# Side-chain replacements in a minibinder against a DUF6188 family protein

The target, a DUF6188 family protein from Intrasporangium, or possibly one domain of it: MIPSLSDKVLEIAKLDFALMLWTEDNWQITLAGDAVIRRPDHVAERVDTTAQEDQPPESVRALIGRKITGLSVSDRGDLTLSLDDIVIECPVGVDYESWQLNGPRGEIIVCGPGGRLTEWGPRRD

The starting minibinder: MKWEELFEKLKEKLSKFLDKYGFDKKQKKAFIILLNRYLFAFENDNEDYKAEQFKKEAEKLMKDPEVKKKFKKLIKELIEEIENQ

Here is the predicted structure of the unmutated complex.
Amino acid sequence: MIPSLSDKVLEIAKLDFALMLWTEDNWQITLAGDAVIRRPDHVAERVDTTAQEDQPPESVRALIGRKITGLSVSDRGDLTLSLDDIVIECPVGVDYESWQLNGPRGEIIVCGPGGRLTEWGPRRD
Amino acid sequence: MKWEELFEKLKEKLSKFLDKYGFDKKQKKAFIILLNRYLFAFENDNEDYKAEQFKKEAEKLMKDPEVKKKFKKLIKELIEEIENQ
Repeated sequence: MIPSLSDKVLEIAKLDFALMLWTEDNWQITLAGDAVIRRPDHVAERVDTTAQEDQPPESVRALIGRKITGLSVSDRGDLTLSLDDIVIECPVGVDYESWQLNGPRGEIIVCGPGGRLTEWGPRRD
Repeated sequence: MKWEELFEKLKEKLSKFLDKYGFDKKQKKAFIILLNRYLFAFENDNEDYKAEQFKKEAEKLMKDPEVKKKFKKLIKELIEEIENQ
């Protein structure tokens, strides 16, 4: 089941072989596919998810402090993350996994090649 | 963030191995993402994703039979470092 993540605030955003995002309560969103950041009054920016950067581009840094307002996954496995008027899209790929969601209770949801979803966890307390 | 520091250390070790055997950026990315998943699973006590699952997925990505033997040794070392932190 896809978590809503609504109202959670992004604390960290970086490029580390994926667009990696963390919320303040330790959800991790890993976008390894062909991620695109769309912002009002900006040209859509394709994120280089093969990069490992100490100083990520401004479009990635701008995500820090933003509140998640929506998370959805299409029937094909395409992920859309909304941060108010900022939208991040990560389409499903054919050869490699495209995205992963990890939660503080050990939740793991992976979108594999072709949109196959696999889940592990959460841990029992 | 404790797991992030360990992730950086182990990522370097894995990257060095992959560079030695000529893996491209997309291949390296796929292996590094698996390392992140296992480390996350271990740090958050995921009951279903254990060392054996990580090993299975990592070995599935490693197609070259000659490199795979050496890779299995590396994977064992990575698991031991995570479990003995």

All structures and outcomes here are computed predictions, and none comes from an experiment.

1. Q: With the starting binder as our reference, what comes of changing glutamate 8 to tyrosine and glutamate 57 to aspartate? A: The mutant ranks about the same, and the reference stays. Glu8, in helix 1, sits near the like charge of the target's Asp16, while Glu57, in helix 3, grazes the target's Trp120. Neither new residue makes a lasting contact, and binder Ile33 loses touch with target Glu97. Removing the apparent repulsion brings no net gain in this pairing.

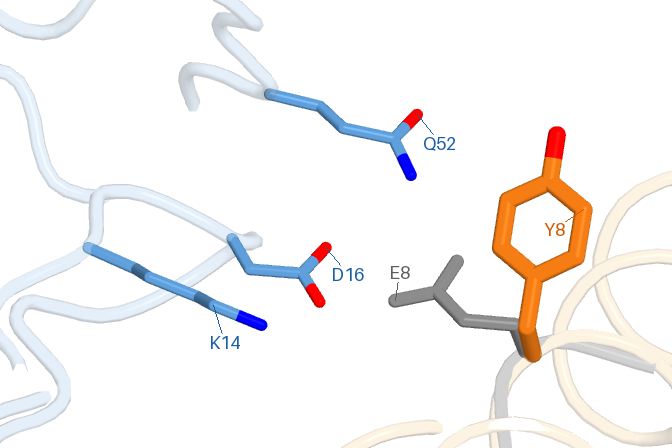
Glutamate 8 to tyrosine, with the old side chain in gray, the new one in orange and target Lys14, Asp16 and Gln52 in blue. Each close-up shows one of several predicted models, with close polar atoms joined by dashes; some don't hold up in repeat predictions, and the text doesn't count them.

2. Q: What about lysine 29 to arginine with aspartate 48 to glutamate? A: This mutant scores above the reference and takes its place, so both replacements carry forward. In helix 2, Arg29 still lies against target Phe17 and Ala32 and hydrogen-bonds to Thr49 and the Ala32 backbone. It gives up the bond to the Thr49 backbone but reaches target Thr50. In the loop, Glu48 keeps the aspartate's contacts with target Trp120 and the Gly121 backbone. Elsewhere, binder Trp3 leaves target Trp22, and binder Glu47 loses its bond to the backbone of target Arg124. Longer side chains of the same charge may reach their partners more comfortably, but neither replacement can be credited alone.

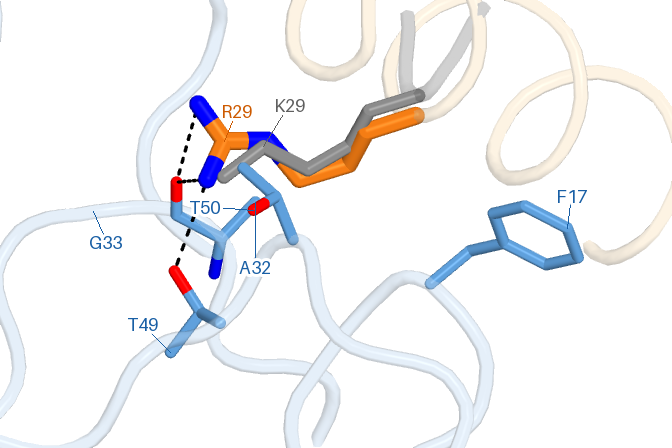
Lysine 29 to arginine, shown with target Phe17, Ala32, Thr49 and Thr50.

3. Q: How does the binder fare with lysine 11 to glutamate and tyrosine 49 to arginine? A: It ranks far worse. Lys11, in helix 1, forms a salt bridge with target Asp16 and rests on Phe17, whereas Glu11 confronts Asp16 with another negative charge. In the loop, Tyr49 covers target Ile108 and Trp120, while Arg49 finds no stable partner. The binder also shifts on the target. Either the reversed charge or the lost aromatic packing could be responsible, or both.

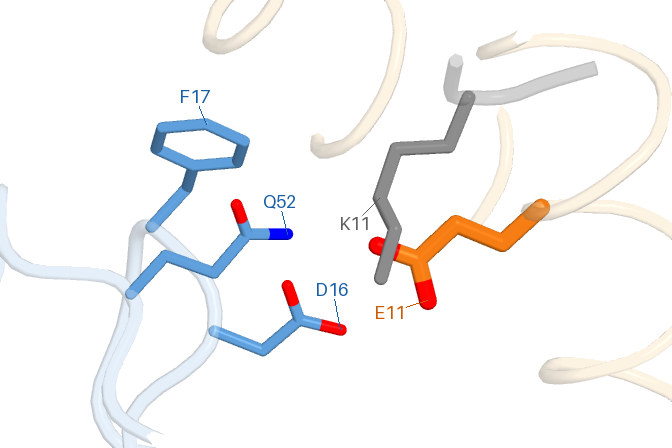
Lysine 11 to glutamate, shown with target Asp16, Phe17 and Gln52.

4. Q: Suppose we change isoleucine 32 to valine and glutamine 53 to tryptophan? A: The result is roughly a tie, and neither replacement is kept. Val32, in helix 2, meets target Phe17 as isoleucine does, and Trp53, in helix 3, takes over the glutamine's contact with target Trp120. One side chain shrinks and the other grows, yet their partners stay the same.

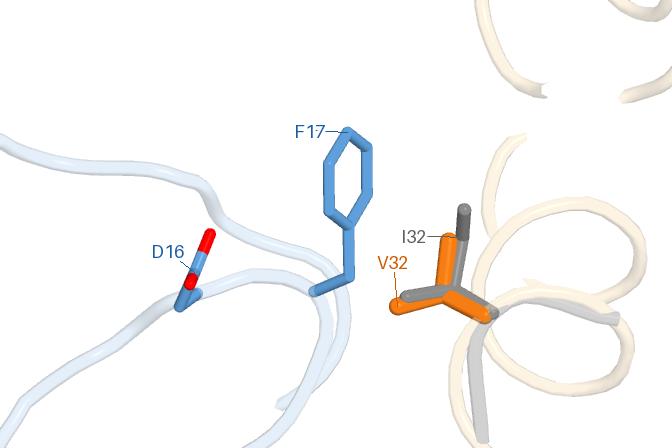
Isoleucine 32 to valine, with target Asp16 and Phe17.

5. Q: What follows from arginine 37 to asparagine? A: The mutant scores far below the reference. From helix 2, Arg37 makes a salt bridge with target Glu97, hydrogen-bonds to Gln100 and lies along the target's strand residues Gln100, Ile108 and Val110. Asn37 hydrogen-bonds to target Gln100 and Asn102, but the salt bridge and the packing are gone. This site probably needs the arginine's charge, its length or both, since hydrogen bonds alone do not make up the loss.

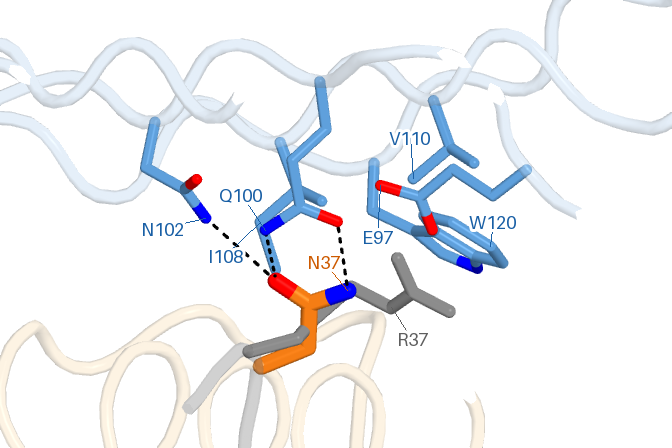
Arginine 37 to asparagine, among target Glu97, Gln100, Asn102, Ile108 and Val110.

6. Q: And isoleucine 32 to glycine? A: The ranking hardly moves, so Ile32 stays. Without a side chain, position 32 only brushes target Phe17, while binder Asn36 picks up a contact with target Met20. Glycine usually costs both packing and helix stability, so this tie, alongside the valine result, suggests that the isoleucine contributes little.

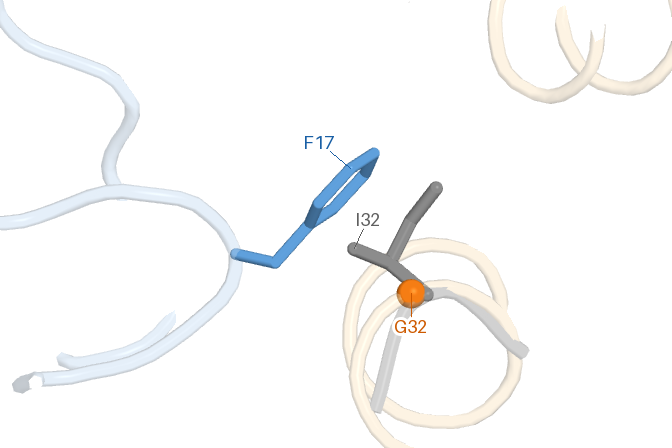
Isoleucine 32 to glycine, beside target Phe17.

7. Q: Where does tyrosine 49 to phenylalanine land? A: It comes out about level with the reference, which stands. Phe49 sits against target Ile108 and Trp120 just as tyrosine does. The two side chains differ only by a hydroxyl group, which appears dispensable on this largely nonpolar patch.

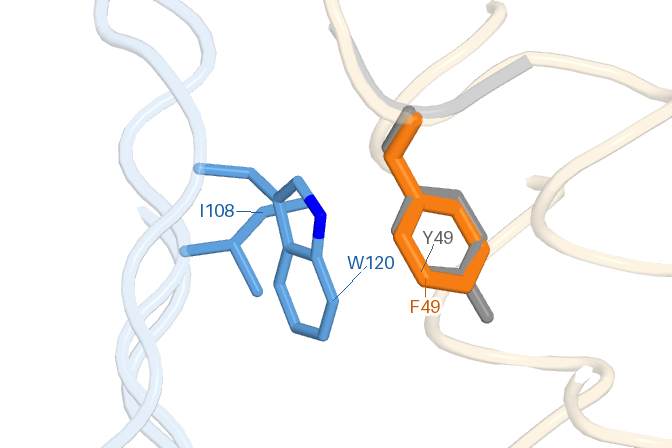
Tyrosine 49 to phenylalanine, with target Ile108 and Trp120.

8. Q: What does lysine 25 to glutamine do? A: It leaves the ranking much as it is and is not adopted. Lys25, in helix 2, leans on target Thr50. Gln25 instead hydrogen-bonds to that residue's backbone, and binder Arg29 loses its own contact with Thr50. A positive charge seems unnecessary here, at least when another fairly long polar side chain stands in.

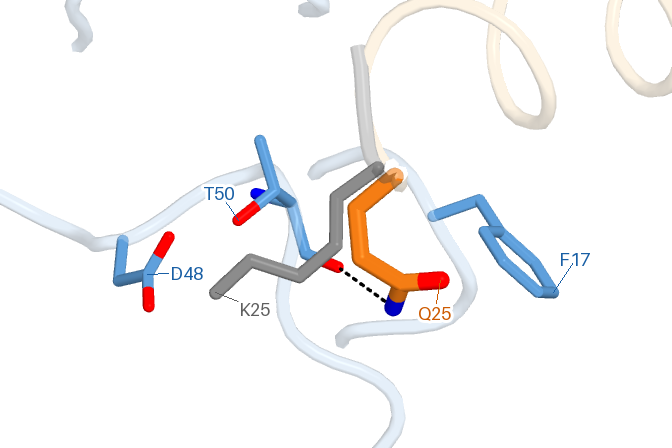
Lysine 25 to glutamine, with target Phe17, Asp48 and Thr50.

9. Q: How about tyrosine 49 to methionine? A: This mutant ranks worse. Met49 still reaches target Ile108 and Trp120, but nearby binder Asn46 loses both its packing against Trp120 and its hydrogen bond to that residue's backbone. Binder Arg29 also leaves target Thr50. Since phenylalanine is tolerated, a flat, rigid ring may support the binder's loop in a way that a flexible hydrophobic chain cannot.

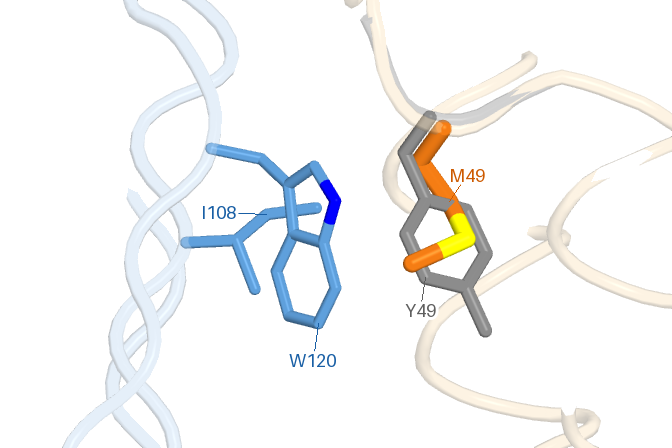
Tyrosine 49 to methionine, with target Ile108 and Trp120.

10. Q: What if lysine 25 to alanine accompanies tyrosine 49 to methionine? A: The pair scores far below the reference. Ala25 still touches target Thr50, Met49 still touches target Ile108 and Trp120, and binder Asn46 and Arg29 suffer the same losses as with methionine alone. The steeper fall suggests that alanine adds a cost, at least in this combination, although the contacts do not show why.

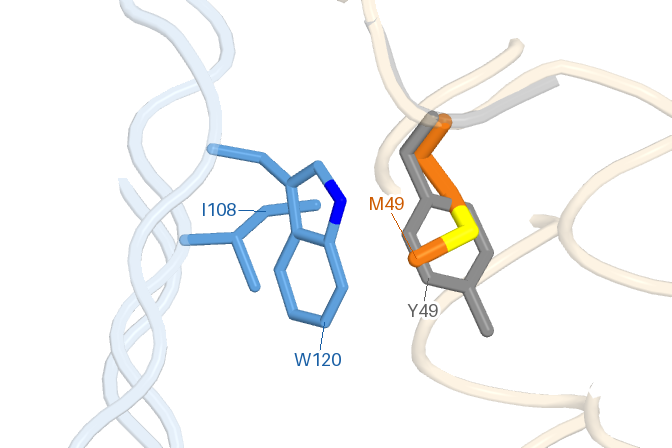
Tyrosine 49 to methionine in the double mutant, with target Ile108 and Trp120.

11. Q: What happens with lysine 26 to leucine and lysine 28 to methionine? A: The mutant ranks on a par with the reference, so both lysines remain. In helix 2, Leu26 inherits the contact with target Tyr96 and Met28 the contact with target Phe17. Binder Trp3 regains target Trp22, while binder Arg29 loses target Thr50. The aromatic rings may simply be meeting the lysines' hydrocarbon stems, which nonpolar side chains can imitate.

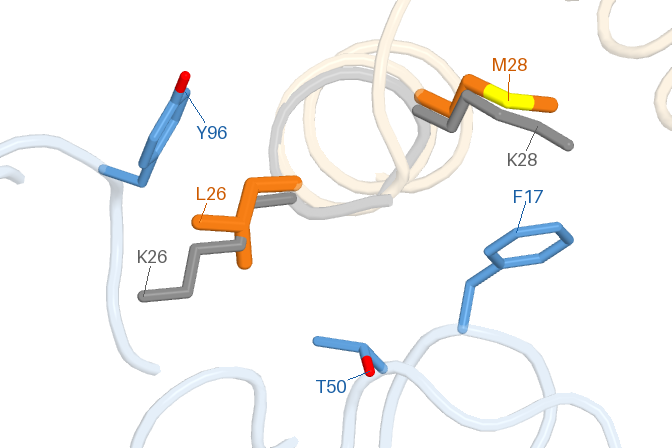
Lysine 26 to leucine and lysine 28 to methionine, with target Phe17, Thr50 and Tyr96.

12. Q: How does asparagine 36 to phenylalanine compare? A: It ranks far worse. Asn36, in helix 2, hydrogen-bonds to Gln28 on a target strand. Phenylalanine cannot make that bond and settles against target Asn102. The binder shifts, and its Phe40 comes away from target Asn102 and Gly103. New contacts, of binder Arg37 with target Trp120 and binder Glu43 with target Arg123, do not compensate. The bulky ring probably fits poorly where a polar group is useful.

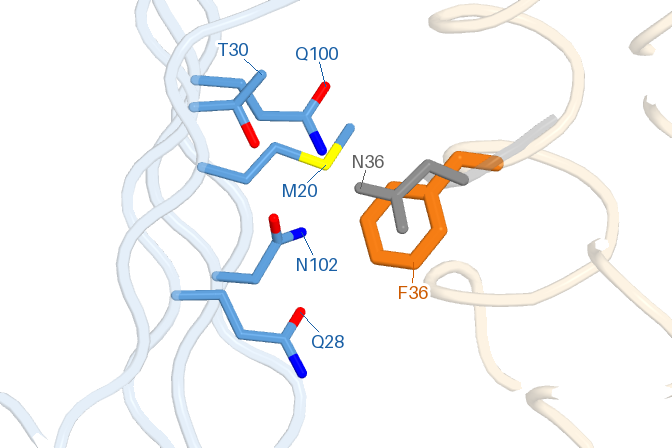
Asparagine 36 to phenylalanine, with target Met20, Gln28 and Asn102.

13. Q: What do we get from alanine 30 to phenylalanine and phenylalanine 40 to methionine? A: The ranking is essentially unchanged, and neither is retained. Both sit in helix 2. Phe30 touches target Tyr96 as alanine does, while Met40 keeps target Asn102 and trades Gly103 for Gln28. Among the smaller adjustments, binder Asn44 gains a hydrogen bond to the backbone of target Gly103. Both positions look tolerant, though opposing effects could be cancelling.

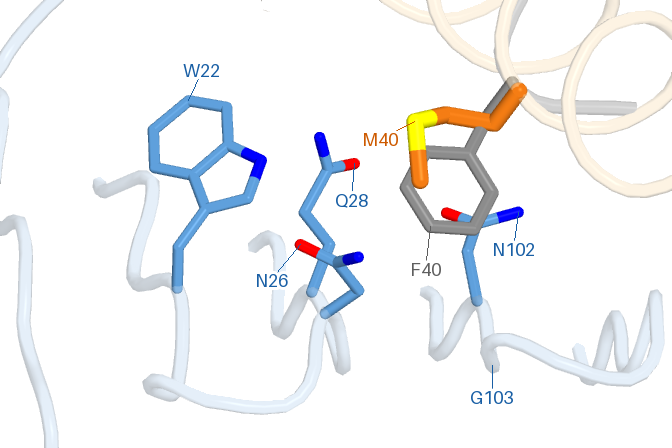
Phenylalanine 40 to methionine, with target Gln28, Asn102 and Gly103.

14. Q: What of arginine 37 to tyrosine with glutamate 47 to lysine? A: This mutant scores far below the reference. The prediction cannot place it reliably on the target, so no new contacts can be described. In the reference, the loop residue Glu47 only skims target Arg123 and Arg124, whereas Arg37 holds target Glu97 and the neighbouring strands. Given the asparagine result, losing Arg37 is the likelier cause, but a lysine near the target's arginines may also hurt.

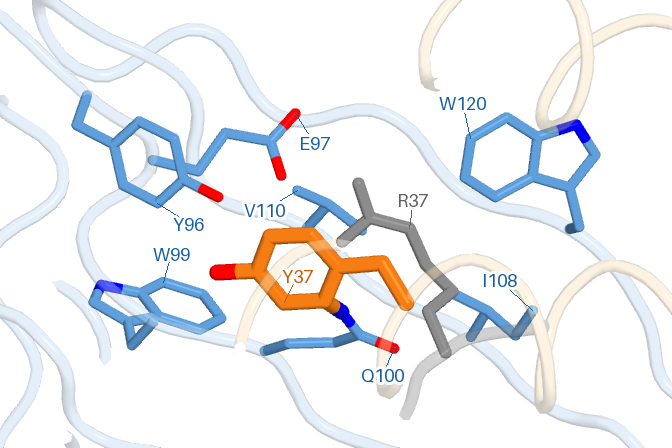
Arginine 37 to tyrosine, with target Glu97, Gln100, Ile108 and Val110.

15. Q: Where does asparagine 36 to lysine land? A: It ranks better and becomes the reference, carrying Lys36 forward. Lysine preserves the hydrogen bond to target Gln28 and adds packing against target Met20. Binder Arg29 recovers its bond to the backbone of target Thr49, while binder Lys11, Arg29 and Phe40 lose packing against target Asp16, Thr50 and Gly103, respectively. A slender chain with a polar tip plausibly supplies nonpolar contact while keeping the bond that phenylalanine forfeits.

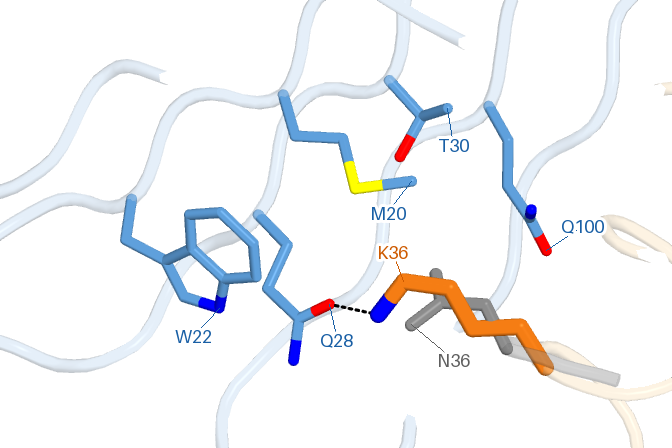
Asparagine 36 to lysine, with target Met20, Trp22 and Gln28.

16. Q: What is the effect of glutamine 27 to glutamate? A: The mutant scores about even with the reference and is not kept. Either side chain at this helix 2 position makes only glancing contact with target Tyr96, so the added charge probably has little to act on.

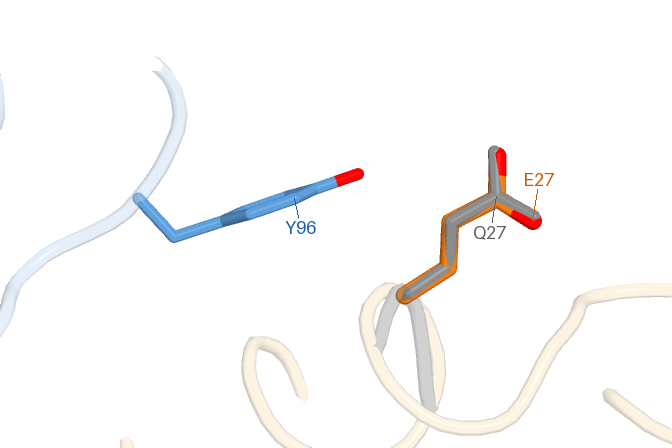
Glutamine 27 to glutamate, beside target Tyr96.

The best design is mutant 15, which combines lysine 29 to arginine, asparagine 36 to lysine and aspartate 48 to glutamate. It ranks far better than the start, and its interface is predicted with confidence.

Its sequence: MKWEELFEKLKEKLSKFLDKYGFDKKQKRAFIILLKRYLFAFENDNEEYKAEQFKKEAEKLMKDPEVKKKFKKLIKELIEEIENQ

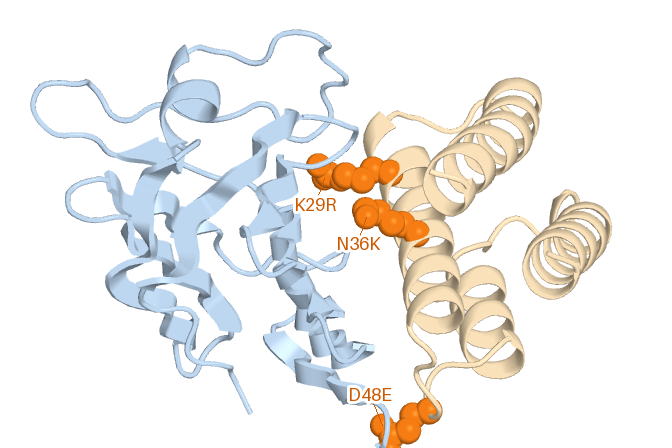
The whole final complex, with the target in pale blue, the binder in pale orange and the side chains that differ from the start as orange spheres.

What does this target want from a binder? The predictions favor a helix that presents long, positively charged side chains. Binder Arg37 pairs with target Glu97 while lying across Gln100, Ile108 and Val110, and binder Lys36 bonds to target Gln28 while touching Met20. In the binder's loop, they favor an aromatic ring at position 49, tyrosine or phenylalanine, against target Ile108 and Trp120. Binder Arg29 and Glu48 are favored as a pair, and Lys11 opposite target Asp16 looks worth keeping, though it is never replaced alone.

Binder positions 26, 27, 28, 30, 32, 40 and 53 accept the replacements tried, mostly in pairs, without clear gain. The predictions argue against giving up Arg37, putting phenylalanine at 36 or removing the ring at 49, especially together with alanine at 25 or a negative charge at 11.